A minibinder against an EF hand family protein from Parabasalia

The surface this binder covers is a patch of hydrophobic side chains, supplied mostly by the target's helices and bordered by acidic residues. The target is an EF hand family protein from Parabasalia, possibly one domain of it, and the binder is a 68-residue minibinder with an N-terminal loop and three helices.

Target sequence: MSLTTSDAQKLRELFDKYDDDKNGGLDINEFKNFLTEAGEEFDDEDLNELYAVFDHDHNGLLAFDEFVDYVGCIESGDERRLIEYRFKSIDTDDNGVLDASELQQFQKLCGNIITLEQAEELLKEIDCNGDGKVTLEDYIKYSE

Starting binder: QPRPRGYRIDLKAYGILASIKALGSSKEERERFIKNIRKFYEKNVKYLPEEEREKFKEKVEKIIKKLQ

Here is the predicted structure of the unmutated complex.
């Protein structure tokens, strides 16, 4: 984790303020309040995207540890780990290979409504090895 | 062109960190973080449709202003 101890402690204190049930996660309304106090305003698409990436347990709660880890990668510039997080969020059936439906859904979460055909075209662009499968390695090369 | 990079999440994370650092980080730490934010901007702006680039720039500048 690349965050300074002081930054991580401040985020924890702020997070704990909105974690009414003390369950280690914020629901979407608690997180929205957290963001507002942190000086950010998010629209519904941003919130949905964040939960798509950080609701690790699929229980409707944003886990503090995953959020802090992601934010630490942002601060350190660890782009490979950020790309790995995003690949995991796209690969919703967790089979290690992206399909067009997963890309279409992820684009929708990012605010881009595309057709399945457009998602298939994007998949072919990412498939830099031309083997018909988009692995993490392919996604990393595309993202760099 | 659609991109799978999730730059919107990254932008929001930069905003949150900037707000936290404005509360108690040293000037040197804030300046280093501004460099990271500018690097993030330069790497992503070229992948945006032309009509979205000015809004992206405005959001980045707003975040940098928190640190100055």
């Amino acid at each position: 984790m690349s965050l300074t101890t002081s930054d991580a402690q401040k985020l924890r204190e702020l997070f704990d303020k909105y974690d009414d049930d003390k369950n280690g996660g914020l629901d979407i309304n608690e997180f929205k309040n957290f963001l507002t106090e942190a000086g950010e305003e998010f629209d519904d698409e941003d919130l949905n995207e964040l939960y798509a990436v950080f609701d690790h347990d699929h229980n409707g709660l944003l886990a503090f540890d995953e959020f802090v880890d992601y934010v630490g990668c942002i601060e350190s510039g660890d782009e490979r780990r950020l790309i790995e997080y995003r690949f995991k969020s796209i690969d919703t059936d967790d089979n290690g290979v992206l399909d067009a439906s997963e890309l279409q859904q992820f684009q929708k979460l990012c605010g881009n409504i595309i057709t399945l055909e457009q998602a298939e075209e994007l998949l072919k662009e990412i498939d830099c090895n031309g083997d018909g499968k988009v692995t993490l390695e392919d996604y990393i090369k595309y993202s760099e | 062109q659609p991109r799978p990079r999730g730059y919107r999440i990254d932008l929001k994370a930069y905003g949150i960190l900037a707000s936290i650092k404005a509360l108690g980080s040293s000037k040197e730490e804030r300046e280093r973080f501004i460099k990271n934010i500018r690097k993030f901007y330069e790497k992503n702006v070229k992948y945006l449709p032309e009509e979205e680039r000015e809004k992206f720039k405005e959001k980045v500048e707003k975040i940098i202003k928190k640190l100055q």

The binder's first helix makes most of the contacts, laying Ile9, Ala13, Tyr14, Ile16, Leu17 and Ile20 against target residues that include Leu3, Leu11, Leu50, Tyr70, Val71 and Ile74. Alongside them, binder Arg8, Lys12 and Lys21 pair with the acidic border. All structures and effects described here come from computation, and none was measured in an experiment. Each mutant is made from the running best, initially the starting binder, and compared with it.

1. Q1S is predicted to leave binding about the same. Gln1, at the tip of the binder's N-terminal loop, has no stable contact with the target, and the serine only grazes target Glu125. Binder Arg5 loses its hydrogen bond to the backbone of target Ser143, at no evident cost. The substitution is not kept.

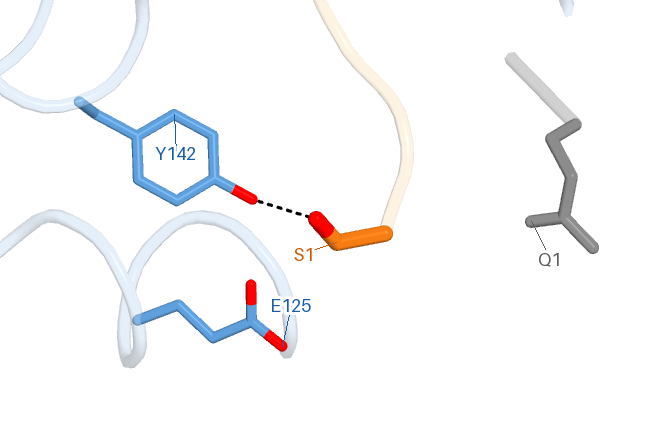
Q1S near target Glu125 and Tyr142, with the old binder overlaid on the new pose, the old side chain in gray, the new one in orange and target residues in blue. Each close-up shows one of several predicted models, with close polar atoms joined by dashes; a bond that most other predictions lack is treated as absent in the text.

2. K66E makes little difference to predicted binding. Lys66, in the binder's third helix, forms a salt bridge with target Glu40 and a hydrogen bond to the backbone of Gly39. The glutamate does neither, while binder Gly24 gains a backbone hydrogen bond to target Lys10. Since even a charge reversal is tolerated, the lysine's contacts are probably peripheral. The starting binder remains the running best.

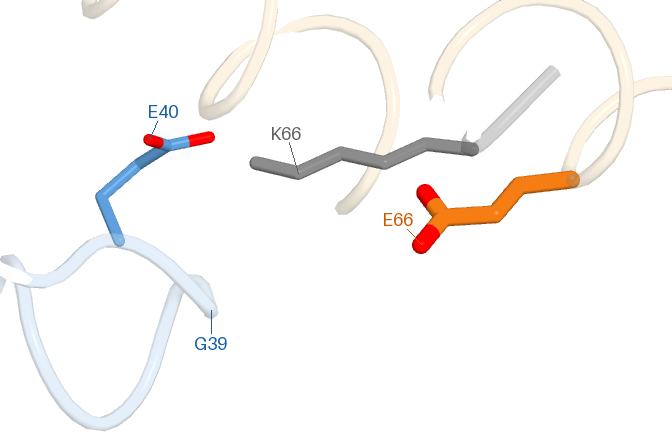
K66E beside target Gly39 and Glu40.

3. With P4N, predicted binding is essentially unchanged. Pro4 has no persistent partner in this version of the binder's loop, whereas the asparagine makes a backbone hydrogen bond to target Tyr139. That bond alone seems to be worth little, perhaps because it replaces one with water, and the mutant is set aside.

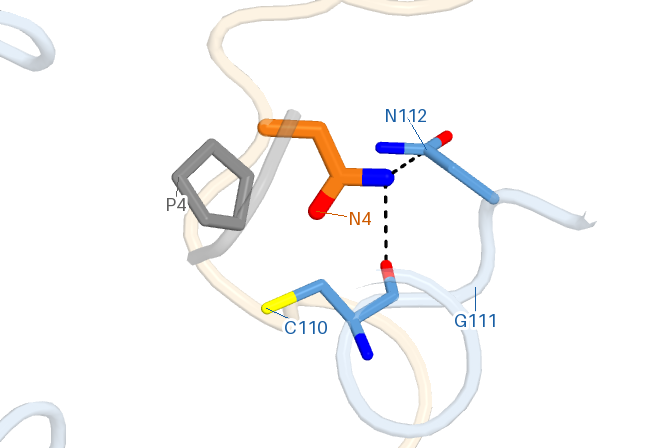
P4N with target Cys110, Gly111 and Asn112, the old binder overlaid on the new pose.

4. R8G is predicted to be roughly neutral. Arg8, in the first helix, gives up its salt bridges with target Glu45 and Asp46, and the glycine instead makes a main-chain hydrogen bond with target Cys110. Binder Ile16 gains contact with target Phe42 and binder Ser19 a hydrogen bond to Glu40, while binder Arg5 loses its bond to Arg86. The gains may offset the losses, and Arg8 stays.

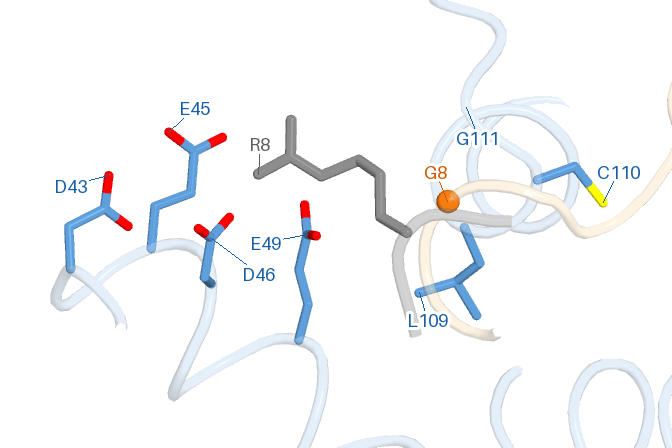
R8G with target Asp43, Glu45, Asp46, Glu49 and Cys110.

5. Y14M has no appreciable effect on predicted binding. In the first helix, both the tyrosine and the methionine rest against target Ile74, which suggests that this contact needs a nonpolar surface but no aromatic ring. Nearby, binder Lys12 gains a salt bridge with target Glu49. The running best is unchanged.

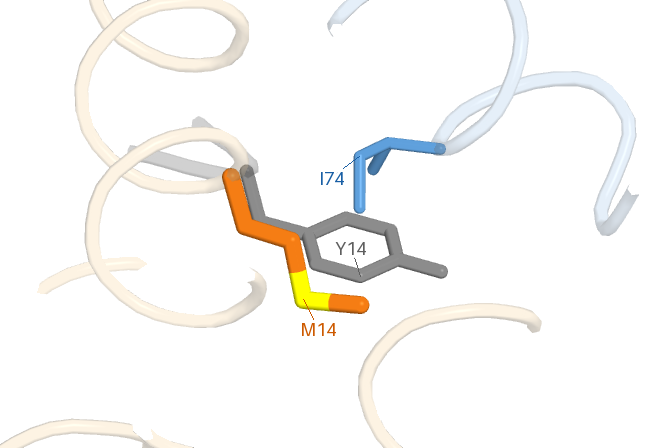
Y14M next to target Ile74.

6. S19N is predicted to improve binding. Ser19, in the first helix, donates a hydrogen bond to the backbone of target Ala38, and the asparagine keeps it. Elsewhere, binder Leu17 gains contact with target Ile74 and binder Ile16 loses contact with Leu35. The longer amide may reach the carbonyl while letting the helix sit a little differently, although the contacts do not clearly account for the gain. This mutant becomes the running best.

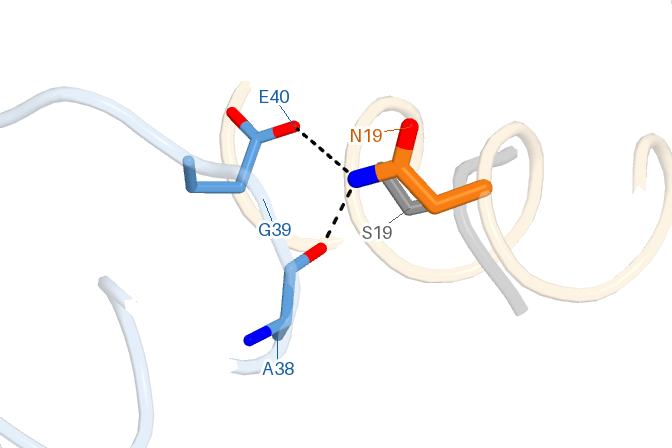
S19N beside target Ala38, Gly39 and Glu40.

7. I16V, made on the S19N background, is predicted to improve binding. The valine lies against target Ala38 and Glu40 just as the isoleucine does, so the extra carbon appears dispensable. The new contacts are in the binder's loop, where Arg3 hydrogen-bonds to the backbone of target Gly111 and leans on Asn112, and Arg5 meets target Ile83. A smaller side chain may let the helix settle more comfortably, but its link to the loop is uncertain. The running best is now S19N+I16V.

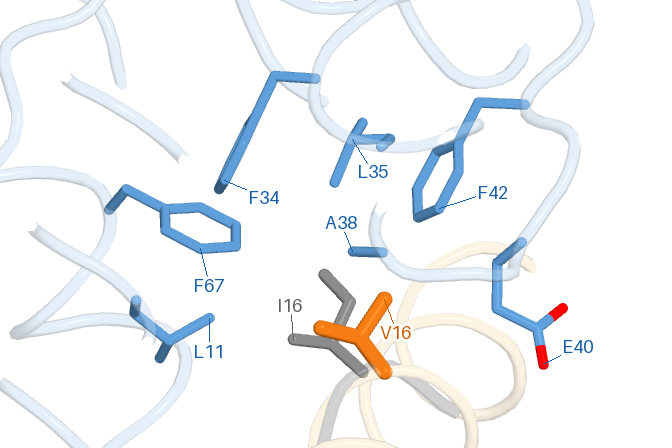
I16V among target Leu11, Phe34, Leu35, Ala38, Glu40, Phe42 and Phe67.

8. For P4M, the prediction is improved binding. In the running best, binder Pro4 now touches target Tyr139 and Ser143. The methionine reaches into a hydrophobic cluster of target Leu103, Leu122, Tyr139 and Tyr142, and adds a backbone hydrogen bond to Tyr139. Binder Arg3 leaves Gly111 and Asn112 for salt bridges with target Glu45 and Asp46. Asparagine made the same backbone bond without benefit, albeit on an earlier background, so nonpolar burial is the likelier source of the gain. The running best becomes S19N+I16V+P4M.

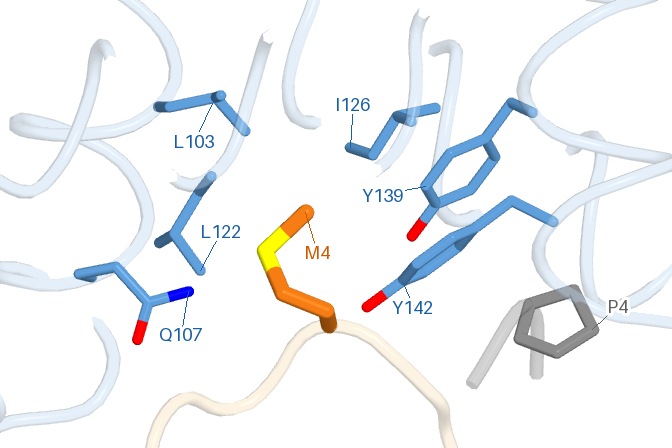
P4M with target Leu103, Leu122, Ile126, Tyr139 and Tyr142, the old binder overlaid on the new pose.

9. L17F is predicted to impair binding severely. Leu17, in the middle of the first helix, fits among target Leu3, Val71, Ile74 and Glu75. The phenylalanine trades Ile74 for Asp7, and binder Arg3 loses its salt bridge with target Asp46 and its packing against Glu45 and Glu49. The ring is probably too bulky for this site and shifts the binder, which a new salt bridge from binder Asp10 to target Arg86 does not make up for. Leu17 is retained.

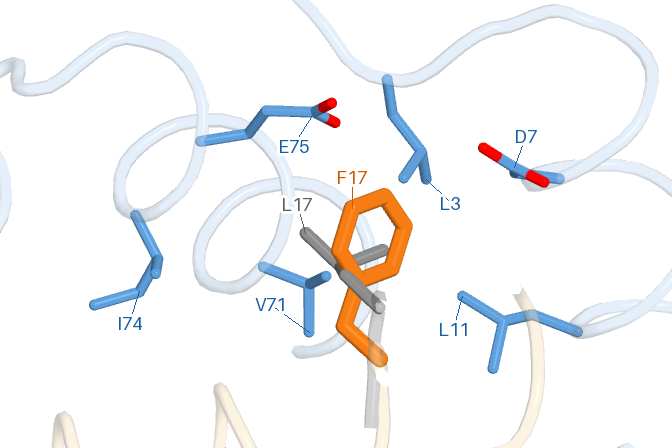
L17F among target Leu3, Asp7, Leu11, Val71, Ile74 and Glu75.

10. M4F impairs predicted binding. The phenylalanine finds no lasting contact, so the methionine's hydrophobic packing and its backbone bond to target Tyr139 both disappear. Binder Pro2 comes off target Leu122 and binder Arg3 off Glu45, though binder Arg8 picks up salt bridges with the acidic residues there. The cluster apparently accommodates a flexible chain better than a rigid ring, and Met4 stays.

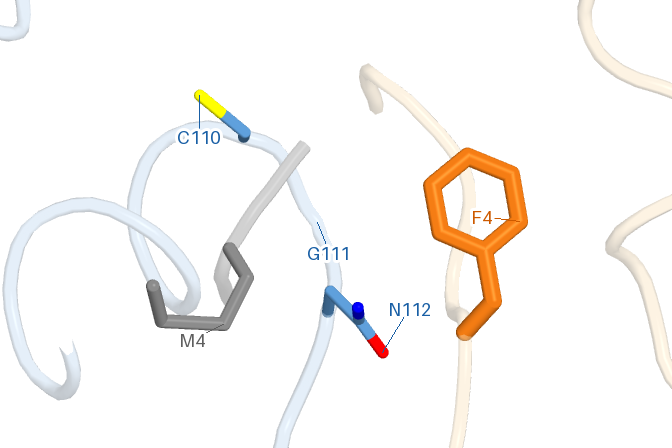
M4F with target Cys110, Gly111 and Asn112, the old binder overlaid on the new pose.

11. With F40H, binding is predicted to be greatly impaired. Phe40, in the binder's second helix, only brushes target Glu79, and the histidine has no consistent contact, so the local change hardly explains the result. Binder Arg3 does lose its salt bridges with target Glu45 and Asp46. One possibility is that Phe40 supports the binder's own fold, which a more polar ring would do less well. The substitution is dropped.

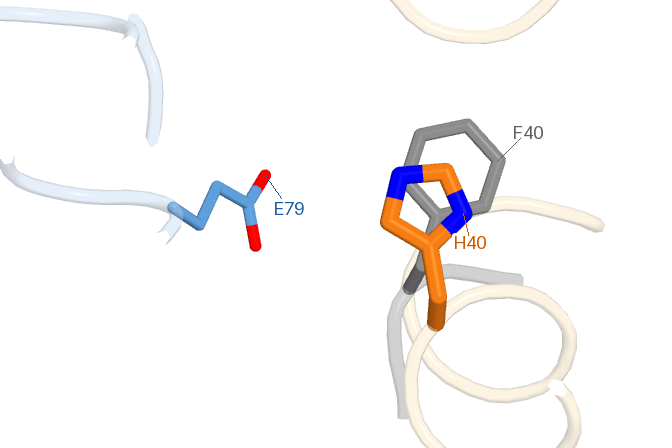
F40H near target Glu79.

12. R32K is predicted to bind about as well as the running best. Arg32, in the second helix, lies against target Met1, which the shorter lysine scarcely reaches. Binder Glu29 also comes close to the like charge of target Asp7, and binder Tyr47 loses its packing against Glu144. These changes at the edge of the interface seem to matter little, and the mutant is not carried forward.

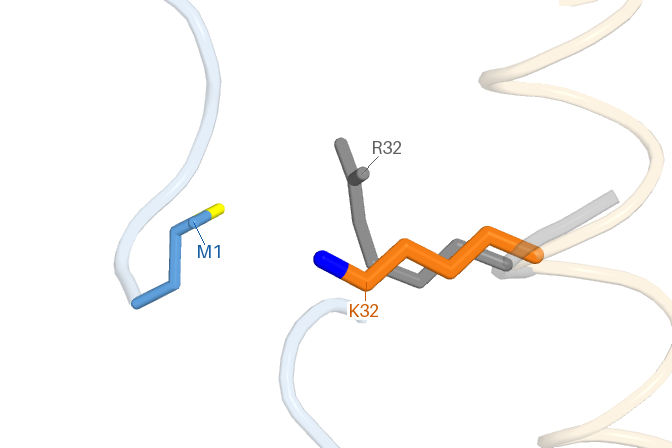
R32K near target Met1.

13. N36T leaves predicted binding much as it is. Asn36, also in the second helix, hydrogen-bonds to the backbone of target Glu75, while the threonine only skims the stretch from Ile74 to Gly77. Binder Tyr14 gains a hydrogen bond to the backbone of target Ile74, which may compensate, and binder Lys66 replaces Lys59 as the partner of target Glu40. The running best keeps Asn36.

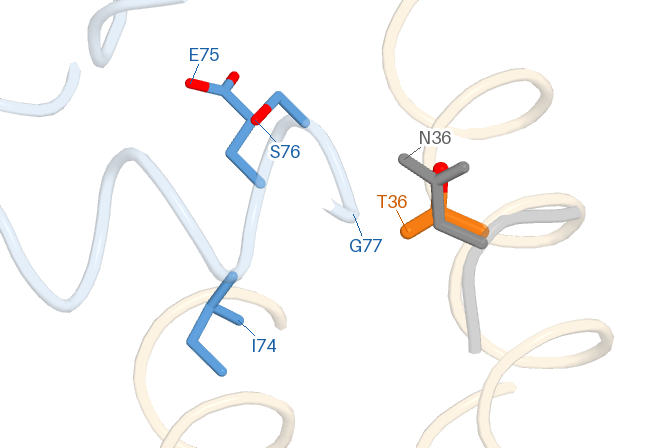
N36T alongside target Ile74, Glu75, Ser76 and Gly77.

14. K12L is predicted to impair binding. Lys12, in the first helix, lays its aliphatic stem against target Phe42 and Asp46, while its amino group pairs with Asp46 and hydrogen-bonds to the backbone of Glu41. Leucine is shorter and uncharged, and makes only glancing contact with these residues. Binder Arg8 gains salt bridges with target Asp43 and Glu45 as binder Arg3 loses those with Glu45 and Asp46. The site seems to need the lysine's reach and charge, and Lys12 is kept.

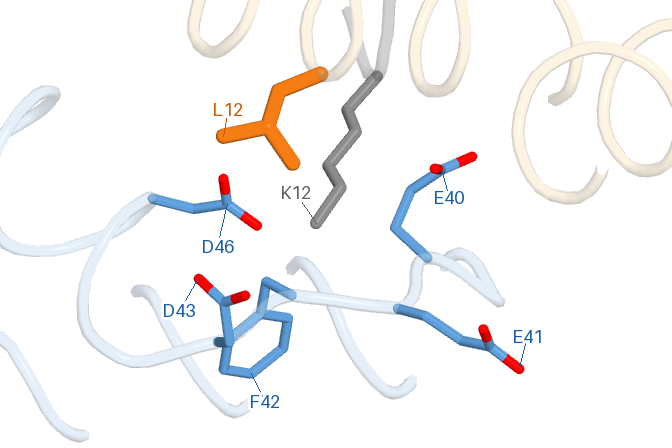
K12L with target Glu40, Glu41, Phe42, Asp43 and Asp46.

15. For I20V, the prediction is little or no change in binding. Near the end of the first helix, the valine preserves the isoleucine's packing against target Asp7, Lys10 and Leu11. Either branched side chain evidently covers this patch, so the trimming that helps at binder position 16 brings no clear benefit here. Ile20 remains.

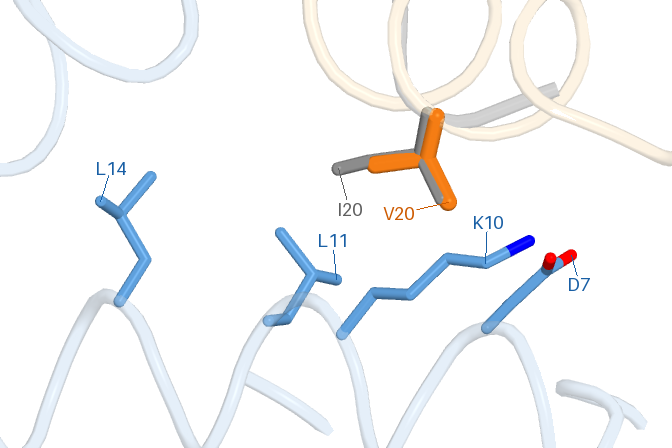
I20V among target Asp7, Lys10, Leu11 and Leu14.

16. I9H is predicted to impair binding substantially. Ile9, early in the first helix, sits against target Asp46, Glu49, Leu50 and Tyr70. The histidine keeps most of these contacts and the backbone hydrogen bond to Tyr70, but exchanges Leu50 for Phe42. Binder Arg3 also loses its salt bridge with target Asp46 and its packing against Glu45 and Glu49. A flat, polar ring is probably a poor substitute for an aliphatic group against Leu50, and the mutant is discarded.

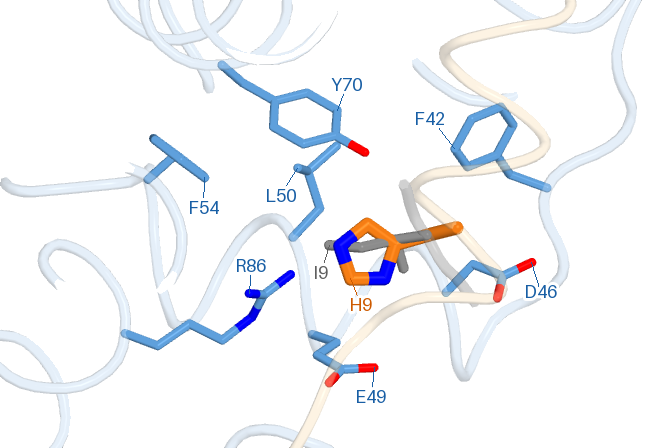
I9H with target Phe42, Asp46, Glu49, Leu50, Phe54, Tyr70 and Arg86.

The best design overall is S19N+I16V+P4M, which has a confidently modelled interface and is predicted to bind far better than the starting binder.

Final binder: QPRMRGYRIDLKAYGVLANIKALGSSKEERERFIKNIRKFYEKNVKYLPEEEREKFKEKVEKIIKKLQ

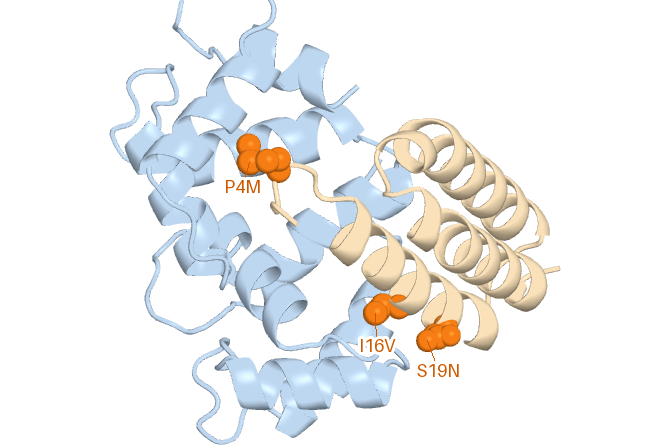
The final complex, with the target in pale blue, the binder in pale orange and the side chains that differ from the start as orange spheres.

For this target, the predictions favor a first helix that presents aliphatic side chains of modest size. Binder Ile9 belongs against target Leu50 and Tyr70, Val16 against Ala38 and Glu40, and Leu17 among Leu3, Val71 and Ile74. Binder position 20 accepts isoleucine or valine, and position 14 tyrosine or methionine. In the loop, position 4 does best with a flexible, nonpolar methionine reaching target Leu103, Leu122, Tyr139 and Tyr142.

Among polar residues, the predictions favor binder Asn19 at the backbone of target Ala38, and long, positive side chains at binder positions 12 and 3, facing the acidic stretch around target Asp46. Every mutant predicted to impair binding loses some of Arg3's contacts there, although Arg3 itself is never substituted. Binder positions 1, 8, 32, 36 and 66 tolerate the changes tried. The choices to avoid are phenylalanine at 4 or 17, histidine at 9, leucine at 12, and histidine in place of Phe40, a residue that seems to matter despite hardly meeting the target.